# Designing a nanobody against an ACT domain-containing protein

The target is an ACT domain-containing protein from Eubacteriales: MKKKEEKLSYYLIEASAVPKVYKKIIETKELLARDPDISIAEAVSRVGLSRSTYYKYKDSIFRFRDIDTKRPVTIHAKLVDRKGVLSGLLQLVSELGANIITINQSIPTDGIALLTLSISTQNLSVSIEELVEKAAVTDGISSFEILQG

The starting nanobody, numbered sequentially along its chain, is: QVKLEESGGGSVQTGGSLRLTCAASGRIDSRIIIGWFRQAPGKEREFVSGIFLSSGTAGYADSVKGRFTISRDNAKNTVDLQMNSLKPEDTAIYYCAAQERRFTGTNEKNYEYWGQGTQVTVSS

The two are predicted to dock like this:
């Protein structure tokens, strides 16, 4: 009973500290992505990895930017109640390659409106970090938080 | 601790230019955001511009876009605000501020460290 509720937690590890076998998992995934005609057997052979080791880790080891890229991301933001602030945020999100799925904005209280935004990040490579950085310096965005899950 | 010191303020005529410098000292983390805020007489302090020291990602208030440029020099631990095409409404005390990226957004409450401010006066 308890064991099924304790999975799907992740660590972030600096690439230089990662064991070679895990780096080979990433290399194999990238080789398969670049060449759709290469077999898994050939890919792991070129990388110096066994097929059984690849299958053991392929769904557990990821580049940081690849994790959760296919699931919608929820953003909570506090926006100054001023013309152009919401549209500016939506434009920023769209320009970085995100598709907007839902938008819910509260009635402003004390000049601040709460926004819940759901976006698809499937076409973003490093855009989540860039989105956060841009939001941190975008006028009218009082706060900006990306939620996963 | 981060300590901030502004310089480069002064008086110019409308259409003129000024360059403000924010010198940062103490423990400088690459994740620090340096921002410029300004406060005109009788008004609340407002965000002007900000820059990430690590990436150089920069942003501007709508009122200054196209006229002001923020830049960094990581060798000197300075951030400059080049202010061109100045208008009388740009008259204010300009403050340099820093945050350690604990909260995202341009709200001044996100900024933990503040300089003393430098006066900019634009005459008509």
């Amino acid at each position: 009973m308890k064991k099924k509720e304790e999975k799907l937690s992740y660590y972030l590890i600096e690439a230089s500290a990662v064991p070679k076998v895990y780096k080979k998992i990433i290399e194999t995934k990238e080789l398969l992505a670049r060449d759709p005609d290469i077999s898994i057997a050939e890919a792991v052979s070129r990388v110096g990895l066994s097929r059984s080791t690849y299958y053991k880790y392929k769904d557990s080891i990821f580049r940081f930017r690849d994790i959760d890229t296919k699931r919608p991301v929820t953003i909570h933001a506090k926006l100054v109640d001023r013309k152009g602030v919401l549209s500016g945020l939506l434009q920023l999100v769209s320009e970085l390659g995100a598709n907007i799925i839902t938008i819910n904005q509260s009635i402003p209280t004390d000049g601040i409106a709460l926004l819940t935004l759901s976006i698809s990040t499937q076409n973003l490579s490093v855009s989540i970090e860039e989105l956060v950085e841009k939001a941190a310096v975008t006028d009218g965005i009082s706060s900006f938080e990306i939620l996963q899950g | 601790q981060v300590k901030l010191e502004e310089s480069g303020g002064g008086s110019v005529q409308t259409g003129g230019s000024l360059r403000l410098t924010c010198a940062a000292s103490g423990r400088i983390d690459s994740r620090i955001i340096i921002g410029w805020f300004r406060q005109a007489p009788g008004k609340e302090r407002e965000f002007v511009s900000g820059i990430f020291l690590s990436s150089g990602t920069a942003g501007y208030a709508d009122s200054v876009k196209g006229r002001f440029t923020i830049s960094r020099d990581n060798a000197k631990n300075t951030v400059d605000l080049q202010m061109n095409s100045l208008k009388p409404e740009d008259t204010a005390i300009y403050y340099c501020a820093a945050q350690e990226r604990r909260f995202t957004g341009t709200n001044e409450k996100n900024y933990e460290y503040w300089g003393q401010g430098t006066q900019v006066t634009v005459s008509s």

All structures and changes in binding here are computed predictions, not measurements.

## Design 1: I33Y/F52P/S55G/N110F

The predicted effect of I33Y/F52P/S55G/N110F is to reduce binding sharply. In the starting binder, F52 of CDR2 rests against target helix residues E133, A136 and V137, and its neighbor S55 hydrogen-bonds to that glutamate. Binder I33 and N110 only graze the target. The variant has no reliable pose. Losing the ring and the hydroxyl may be responsible, but the four swaps cannot be separated. The starting nanobody remains the parent sequence.

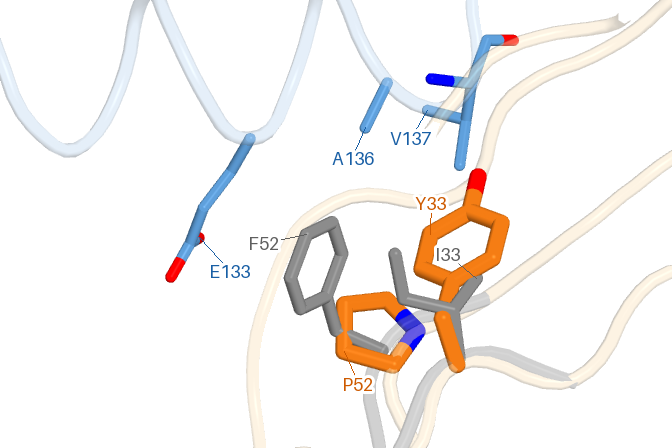
F52P and I33Y are overlaid on the parent pose, with old side chains gray, new ones orange, and target E133, A136 and V137 blue. Throughout, dashed lines are the polar contacts of just the one model drawn; the text goes by what most predictions agree on, which may be fewer bonds.

## Design 2: G105R

Predicted binding after G105R is far weaker. G105 in the binder's CDR3 lightly touches target A136, I141, S142 and S143, and with arginine there the binder cannot be placed confidently. Glycine has no side chain, so the likely problem is a lack of room, or a backbone shape that arginine adopts poorly. The swap is dropped.

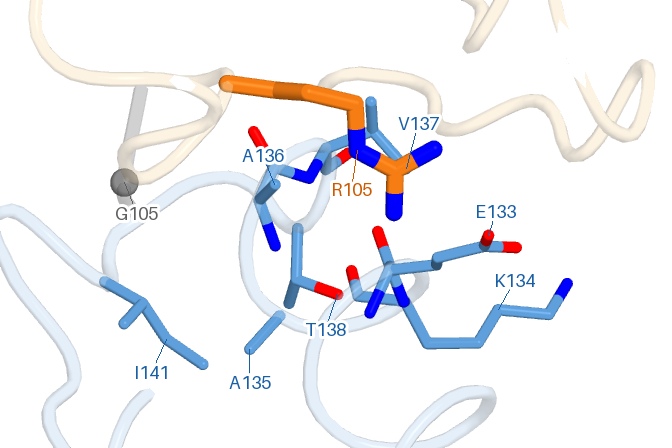
G105R is overlaid on the parent pose beside target E133 through T138 and I141.

## Design 3: F52W

Following F52W, the binder is expected to hold the target more tightly. Phenylalanine lies against target E133, A136 and V137. Tryptophan keeps the packing on E133 and A136 and adds a hydrogen bond to the E133 backbone. Its indole ring offers both a broad nonpolar face and an NH donor, which probably suits this helix better. This design becomes the parent sequence.

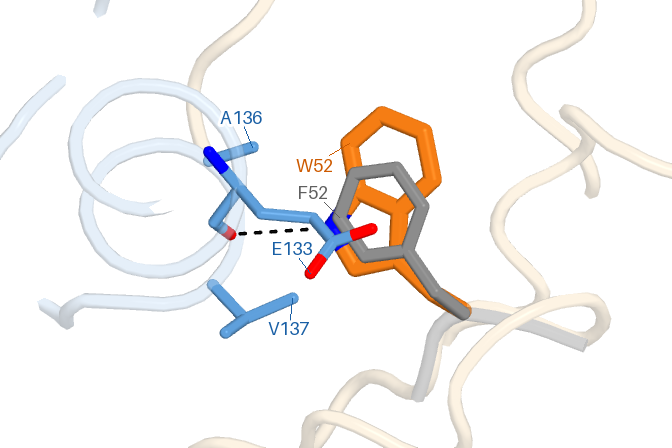
F52W is shown with target E133, A136 and V137.

## Design 4: S54R/T57I/F103I/T104V

In the model, S54R/T57I/F103I/T104V renders the binder stickier toward the target. Binder positions 54 and 103 previously have no steady contact. Now R54 forms a salt bridge with target E129, and I103 leans on target E145. Binder I57 gives up threonine's hydrogen bond to target E133 but extends its packing from E133 and K134 to E130. Binder V104 keeps the main-chain pairing with target F144 and the contact with A136, trading a further hydrogen bond for packing on target V132 and F144. Framework F47 loses its contact with target D139.

The added nonpolar packing plausibly helps, since even glutamate and lysine have hydrocarbon stems, but no single swap can take the credit. All four are carried forward.

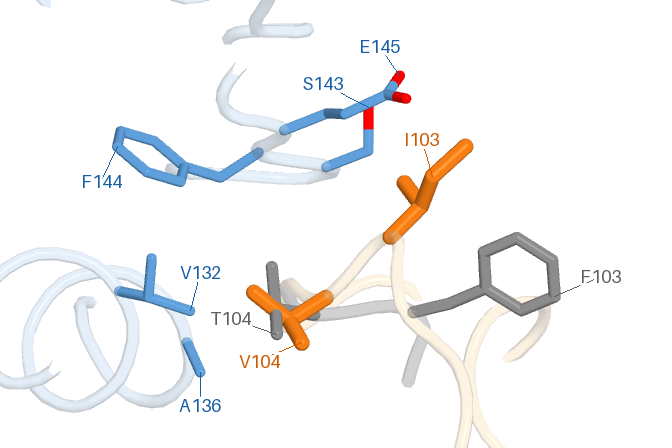
T104V and F103I are shown with target V132, A136, S143, F144 and E145.

## Design 5: I51L/G59W/I103N/N110H

What I51L/G59W/I103N/N110H does is greatly reduce predicted binding. In the parent sequence, I51 and G59 brush target V137, I103 rests on target E145, and N110 hydrogen-bonds to the backbone of target S142. No dependable pose emerges for the variant. Tryptophan in place of glycine could crowd the helix, and the CDR3 swaps could loosen the hold on the target's strand. None is kept.

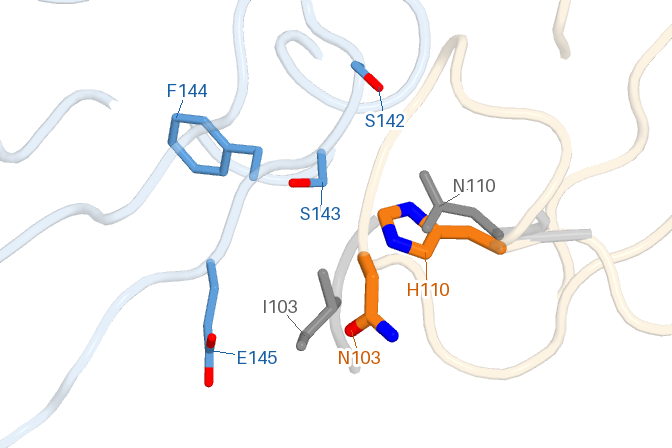
I103N and N110H are overlaid on the parent pose beside target S142 through E145.

## Design 6: A58S

Computed binding after A58S is about the same. Alanine and serine at this CDR2 position both just reach target V137, and the added hydroxyl appears to find no partner on the target. The parent sequence keeps A58.

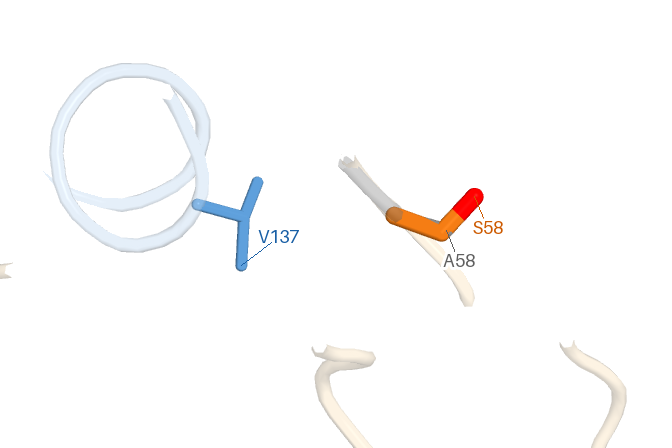
A58S is shown near target V137, with the old binder laid onto the new pose.

## Design 7: I28L

Following I28L, the binder is predicted to bind about as tightly as the parent sequence. Neither side chain at this CDR1 position makes lasting contact with the target, so exchanging one isomer for the other presumably leaves the interface undisturbed. I28 stays.

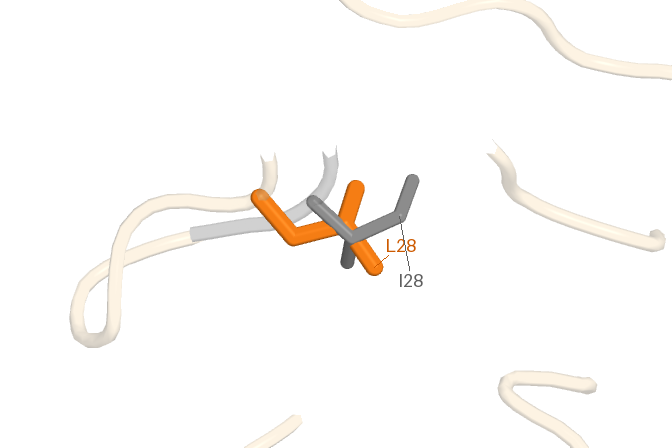
I28L is shown with no target residue close enough to draw.

## Design 8: W52V/V104T/G105D/N107S

As modelled, W52V/V104T/G105D/N107S makes the binder much less sticky toward the target. Binder V52 still touches target E133 but lacks tryptophan's hydrogen bond and its packing on target A136. In CDR3, position 104 loses its backbone pairing with target F144, position 107 lets go of target S142, and D105 only skims the strand.

The pose shifts, and binder T106 and D62 lose backbone bonds to target I141 and D139, respectively. New contacts, from binder F47 to target D139 and binder A58 to target K134, apparently do not compensate. The loss of CDR3 pairing is a likely cause, though it cannot be assigned to one swap. The set is discarded.

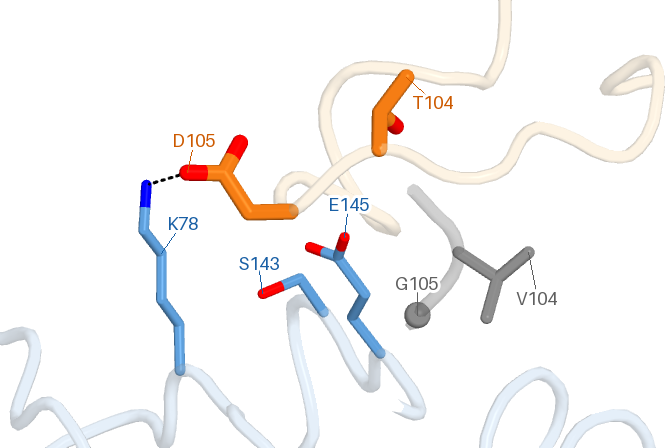
V104T and G105D are shown with target K78, S143 and E145, with the old binder laid onto the new pose.

## Design 9: V104N/T106H/N110T

The expected effect of V104N/T106H/N110T is a large loss of binding. All three original residues hydrogen-bond to the target's backbone: V104 to target F144, T106 to target I141 and S142, and N110 to target S142. The variant gives no trustworthy pose. Main-chain bonds still depend on side chains fitting, and a polar asparagine or bulky histidine may sit badly beside the target's nonpolar A136 and V137. The parent sequence stands.

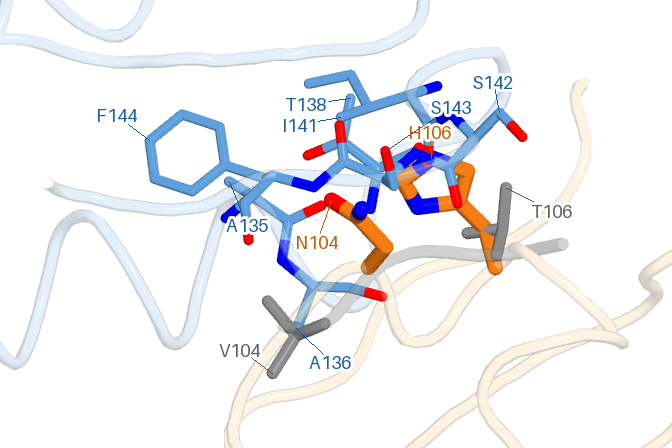
T106H and V104N are overlaid on the parent pose near target A135, A136, T138 and I141 through F144.

## Design 10: R101G

Modelled binding after R101G is far weaker. Binder R101 has no steady target contact, yet without it no confident complex is found, so the contacts do not explain the result. Arginine may support the shape of CDR3, or glycine may make the loop too flexible. R101 is retained.

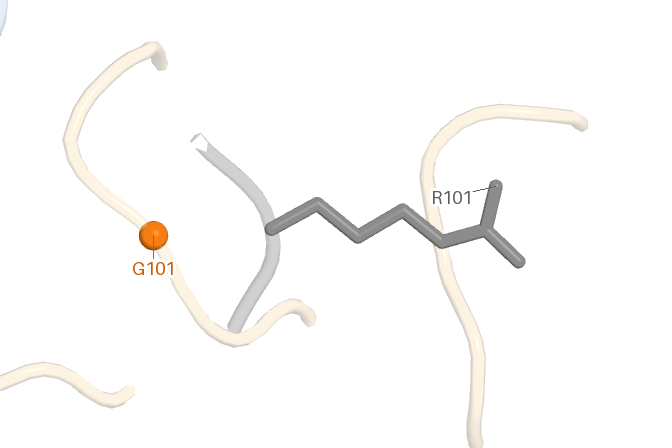
R101G is overlaid on the parent pose, with no target residue near enough to draw.

## Design 11: W52F/R54A/R101G

Following W52F/R54A/R101G, the binder is expected to bind far less tightly. The swaps remove the groups that hydrogen-bond to the backbone of target E133 and form a salt bridge with target E129, and the new pose is uncertain. Because R101G alone is already very damaging, this design says little about the other two swaps. All are dropped.

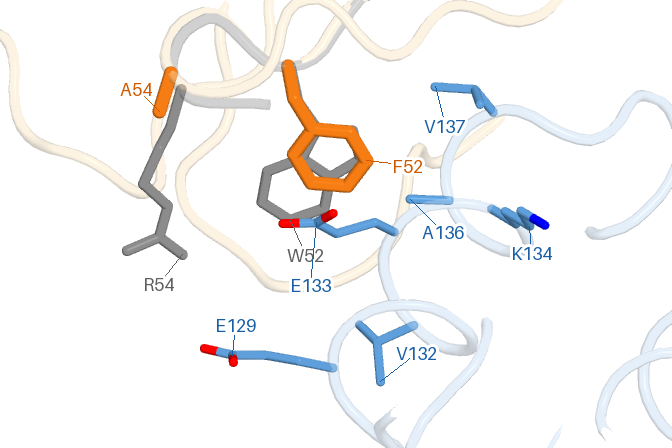
W52F and R54A are overlaid on the parent pose beside target residues including E129, E133 and A136.

## Design 12: R102L/G105F/T106M

In the prediction, R102L/G105F/T106M leaves the binder with a much weaker grip. In the parent sequence, R102 grazes target F144, G105 lies near both helix and strand, and T106 rests on target V137 while bonding to target I141 and S142. The variant cannot be positioned reliably. Bulk at binder position 105 is a reasonable suspect given G105R, although the other swaps may contribute. None is carried forward.

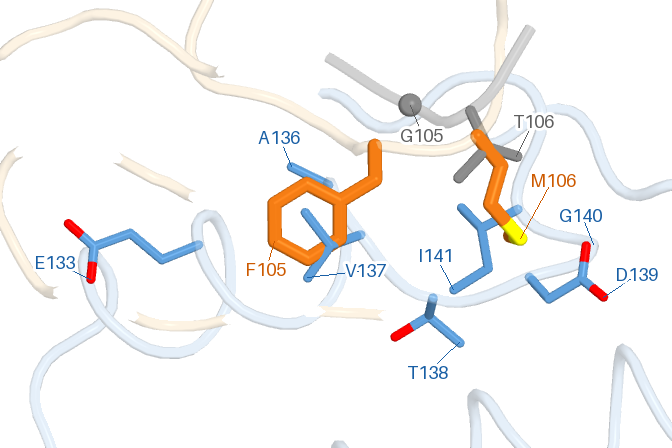
T106M and G105F are overlaid on the parent pose near target E133 and A136 through I141.

## Design 13: L53M

L53M essentially leaves predicted binding as it was. Although it lies between binder W52 and R54, which both contact the target, position 53 makes no steady contact as either leucine or methionine. The parent sequence keeps leucine.

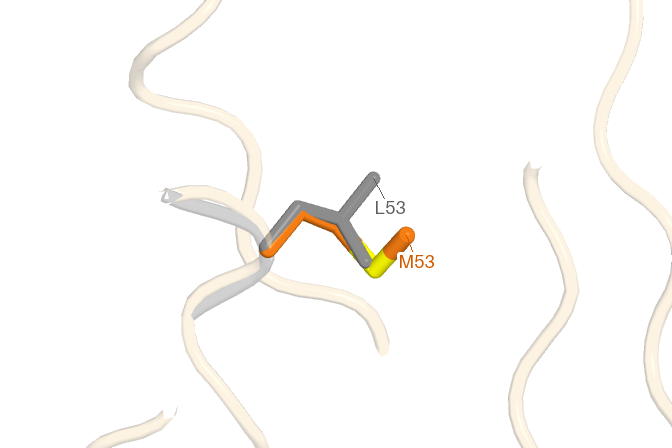
L53M is shown with the old binder laid onto the new pose and no target residue close enough to draw.

## Design 14: R54P

Predicted binding after R54P is roughly unchanged. Proline loses the salt bridge to target E129 and makes no lasting contact of its own, while the hydrogen bond from binder W52 moves from the backbone of target E133 to its side chain. The salt bridge therefore seems dispensable, perhaps because water competes for the charges. With no clear gain, R54 stays.

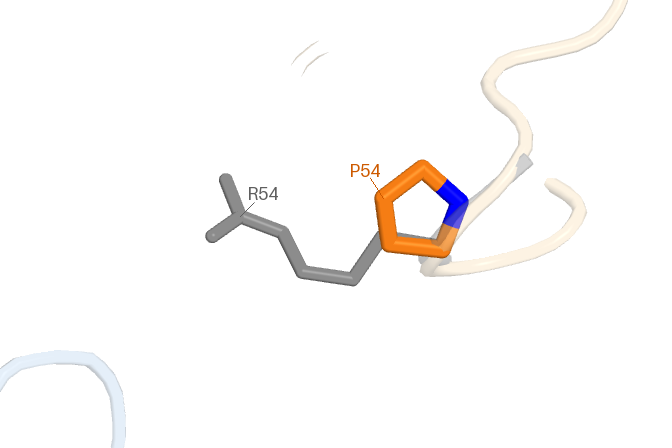
R54P is shown with the old binder laid onto the new pose and no target residue within drawing range.

## Design 15: D29S/Q99N/N107S

Following D29S/Q99N/N107S, the binder is predicted to bind more tightly. Binder S107 keeps the backbone pairing and packing with target S142 but loses asparagine's additional hydrogen bond. Framework D62 gains packing on target D139, while binder positions 29 and 99 have no steady contact before or after. These contacts do not clearly explain the gain, which might arise from loop shape. All three swaps enter the parent sequence.

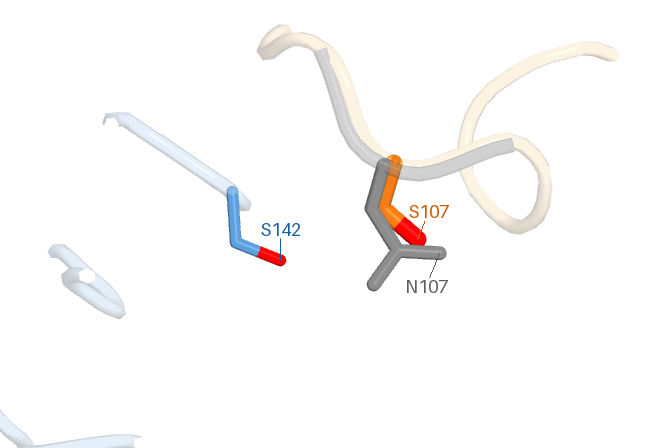
N107S is shown with target S142.

## Design 16: A58S

On the new parent sequence, A58S renders the modelled binder about as sticky as before. As in design 6, either residue only brushes target V137, and the swap is not kept.

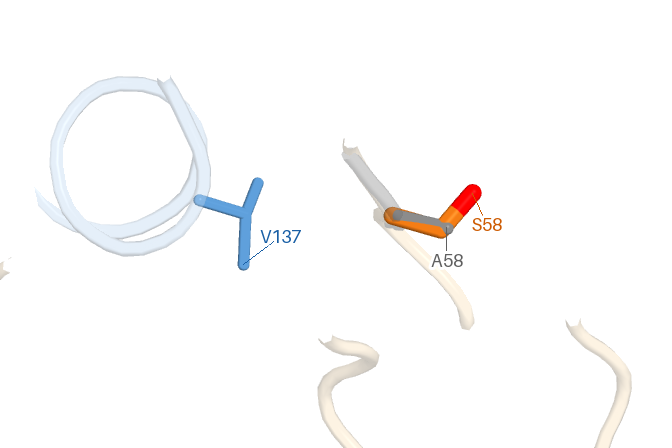
A58S is shown with target V137.

## Design 17: G50S

What G50S does is cut predicted binding severely. Binder G50 lightly touches target V137, whereas serine hydrogen-bonds to target E133 in a shifted pose. Binder W52 and I57 now reach target E129. The tryptophan leaves target A136 and bonds to the side chain of E133 instead of its backbone, and binder S55 loses its bond to that glutamate. Even a small side chain seems to displace CDR2 along the helix, at a cost the new bond cannot repay. G50 stays.

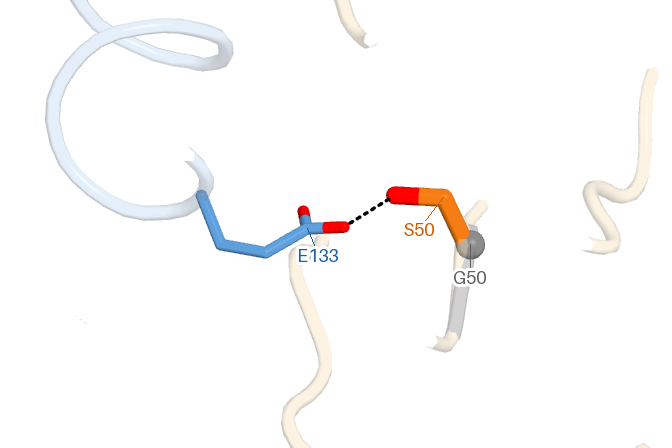
G50S is shown with target E133, with the old binder laid onto the new pose.

## Design 18: R102L/G105M/S107N

Computed binding after R102L/G105M/S107N is far weaker. In the parent sequence, R102 hydrogen-bonds to the backbone of target I146, G105 lies close to helix and strand, and S107 pairs with target S142. The variant has no credible pose. Earlier parent sequences tolerate N107, so suspicion falls mainly on replacing G105, with R102L a possible contributor. The swaps are rejected.

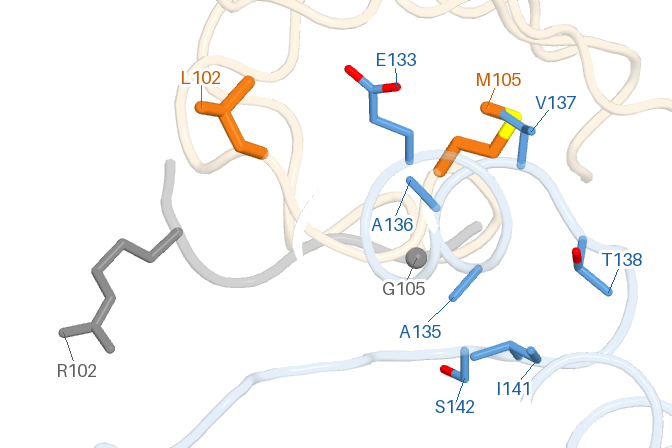
R102L and G105M are overlaid on the parent pose near target residues including A135, A136, I141 and S142.

## The final design

The best sequence is design 15, which carries D29S/F52W/S54R/T57I/Q99N/F103I/T104V/N107S: QVKLEESGGGSVQTGGSLRLTCAASGRISSRIIIGWFRQAPGKEREFVSGIWLRSGIAGYADSVKGRFTISRDNAKNTVDLQMNSLKPEDTAIYYCAANERRIVGTSEKNYEYWGQGTQVTVSS

Its predicted binding is far stronger than that of the starting nanobody, and its interface is modelled with confidence.

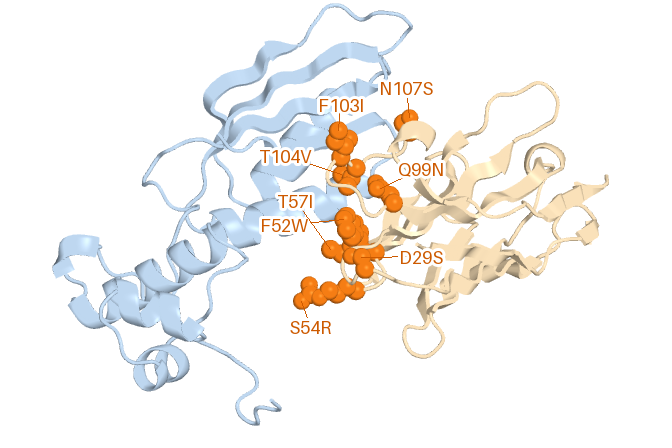
The final complex is shown with the target pale blue, the binder pale orange, and side chains that differ from the start as orange spheres.

## What the target wants from a binder

Against the target helix at V132, E133 and A136, the predictions favor a large aromatic hydrogen-bond donor at binder position 52. F52W is the only swap shown to help by itself. Around it, the best binder has a small hydroxyl at 55 for target E133, an aliphatic side chain at 57 for target E133 and K134, and F47 against target V137. Binder R31 and R54 form salt bridges with target E129, though R54 appears optional.

Along target I141 to I146, the predictions favor a CDR3 that bonds to the backbone. The best arrangement has branched nonpolar residues at binder positions 103 and 104, threonine at 106 and a small polar residue at 107, with further hydrogen bonds from R102 and N110. These preferences come from grouped swaps and are individually less certain.

Finally, the predictions favor keeping glycine at binder positions 50 and 105, and keeping R101 despite its lack of steady contact. They argue against added bulk at those glycines, glycine at 101, and swaps that pull CDR3 away from the target's strand.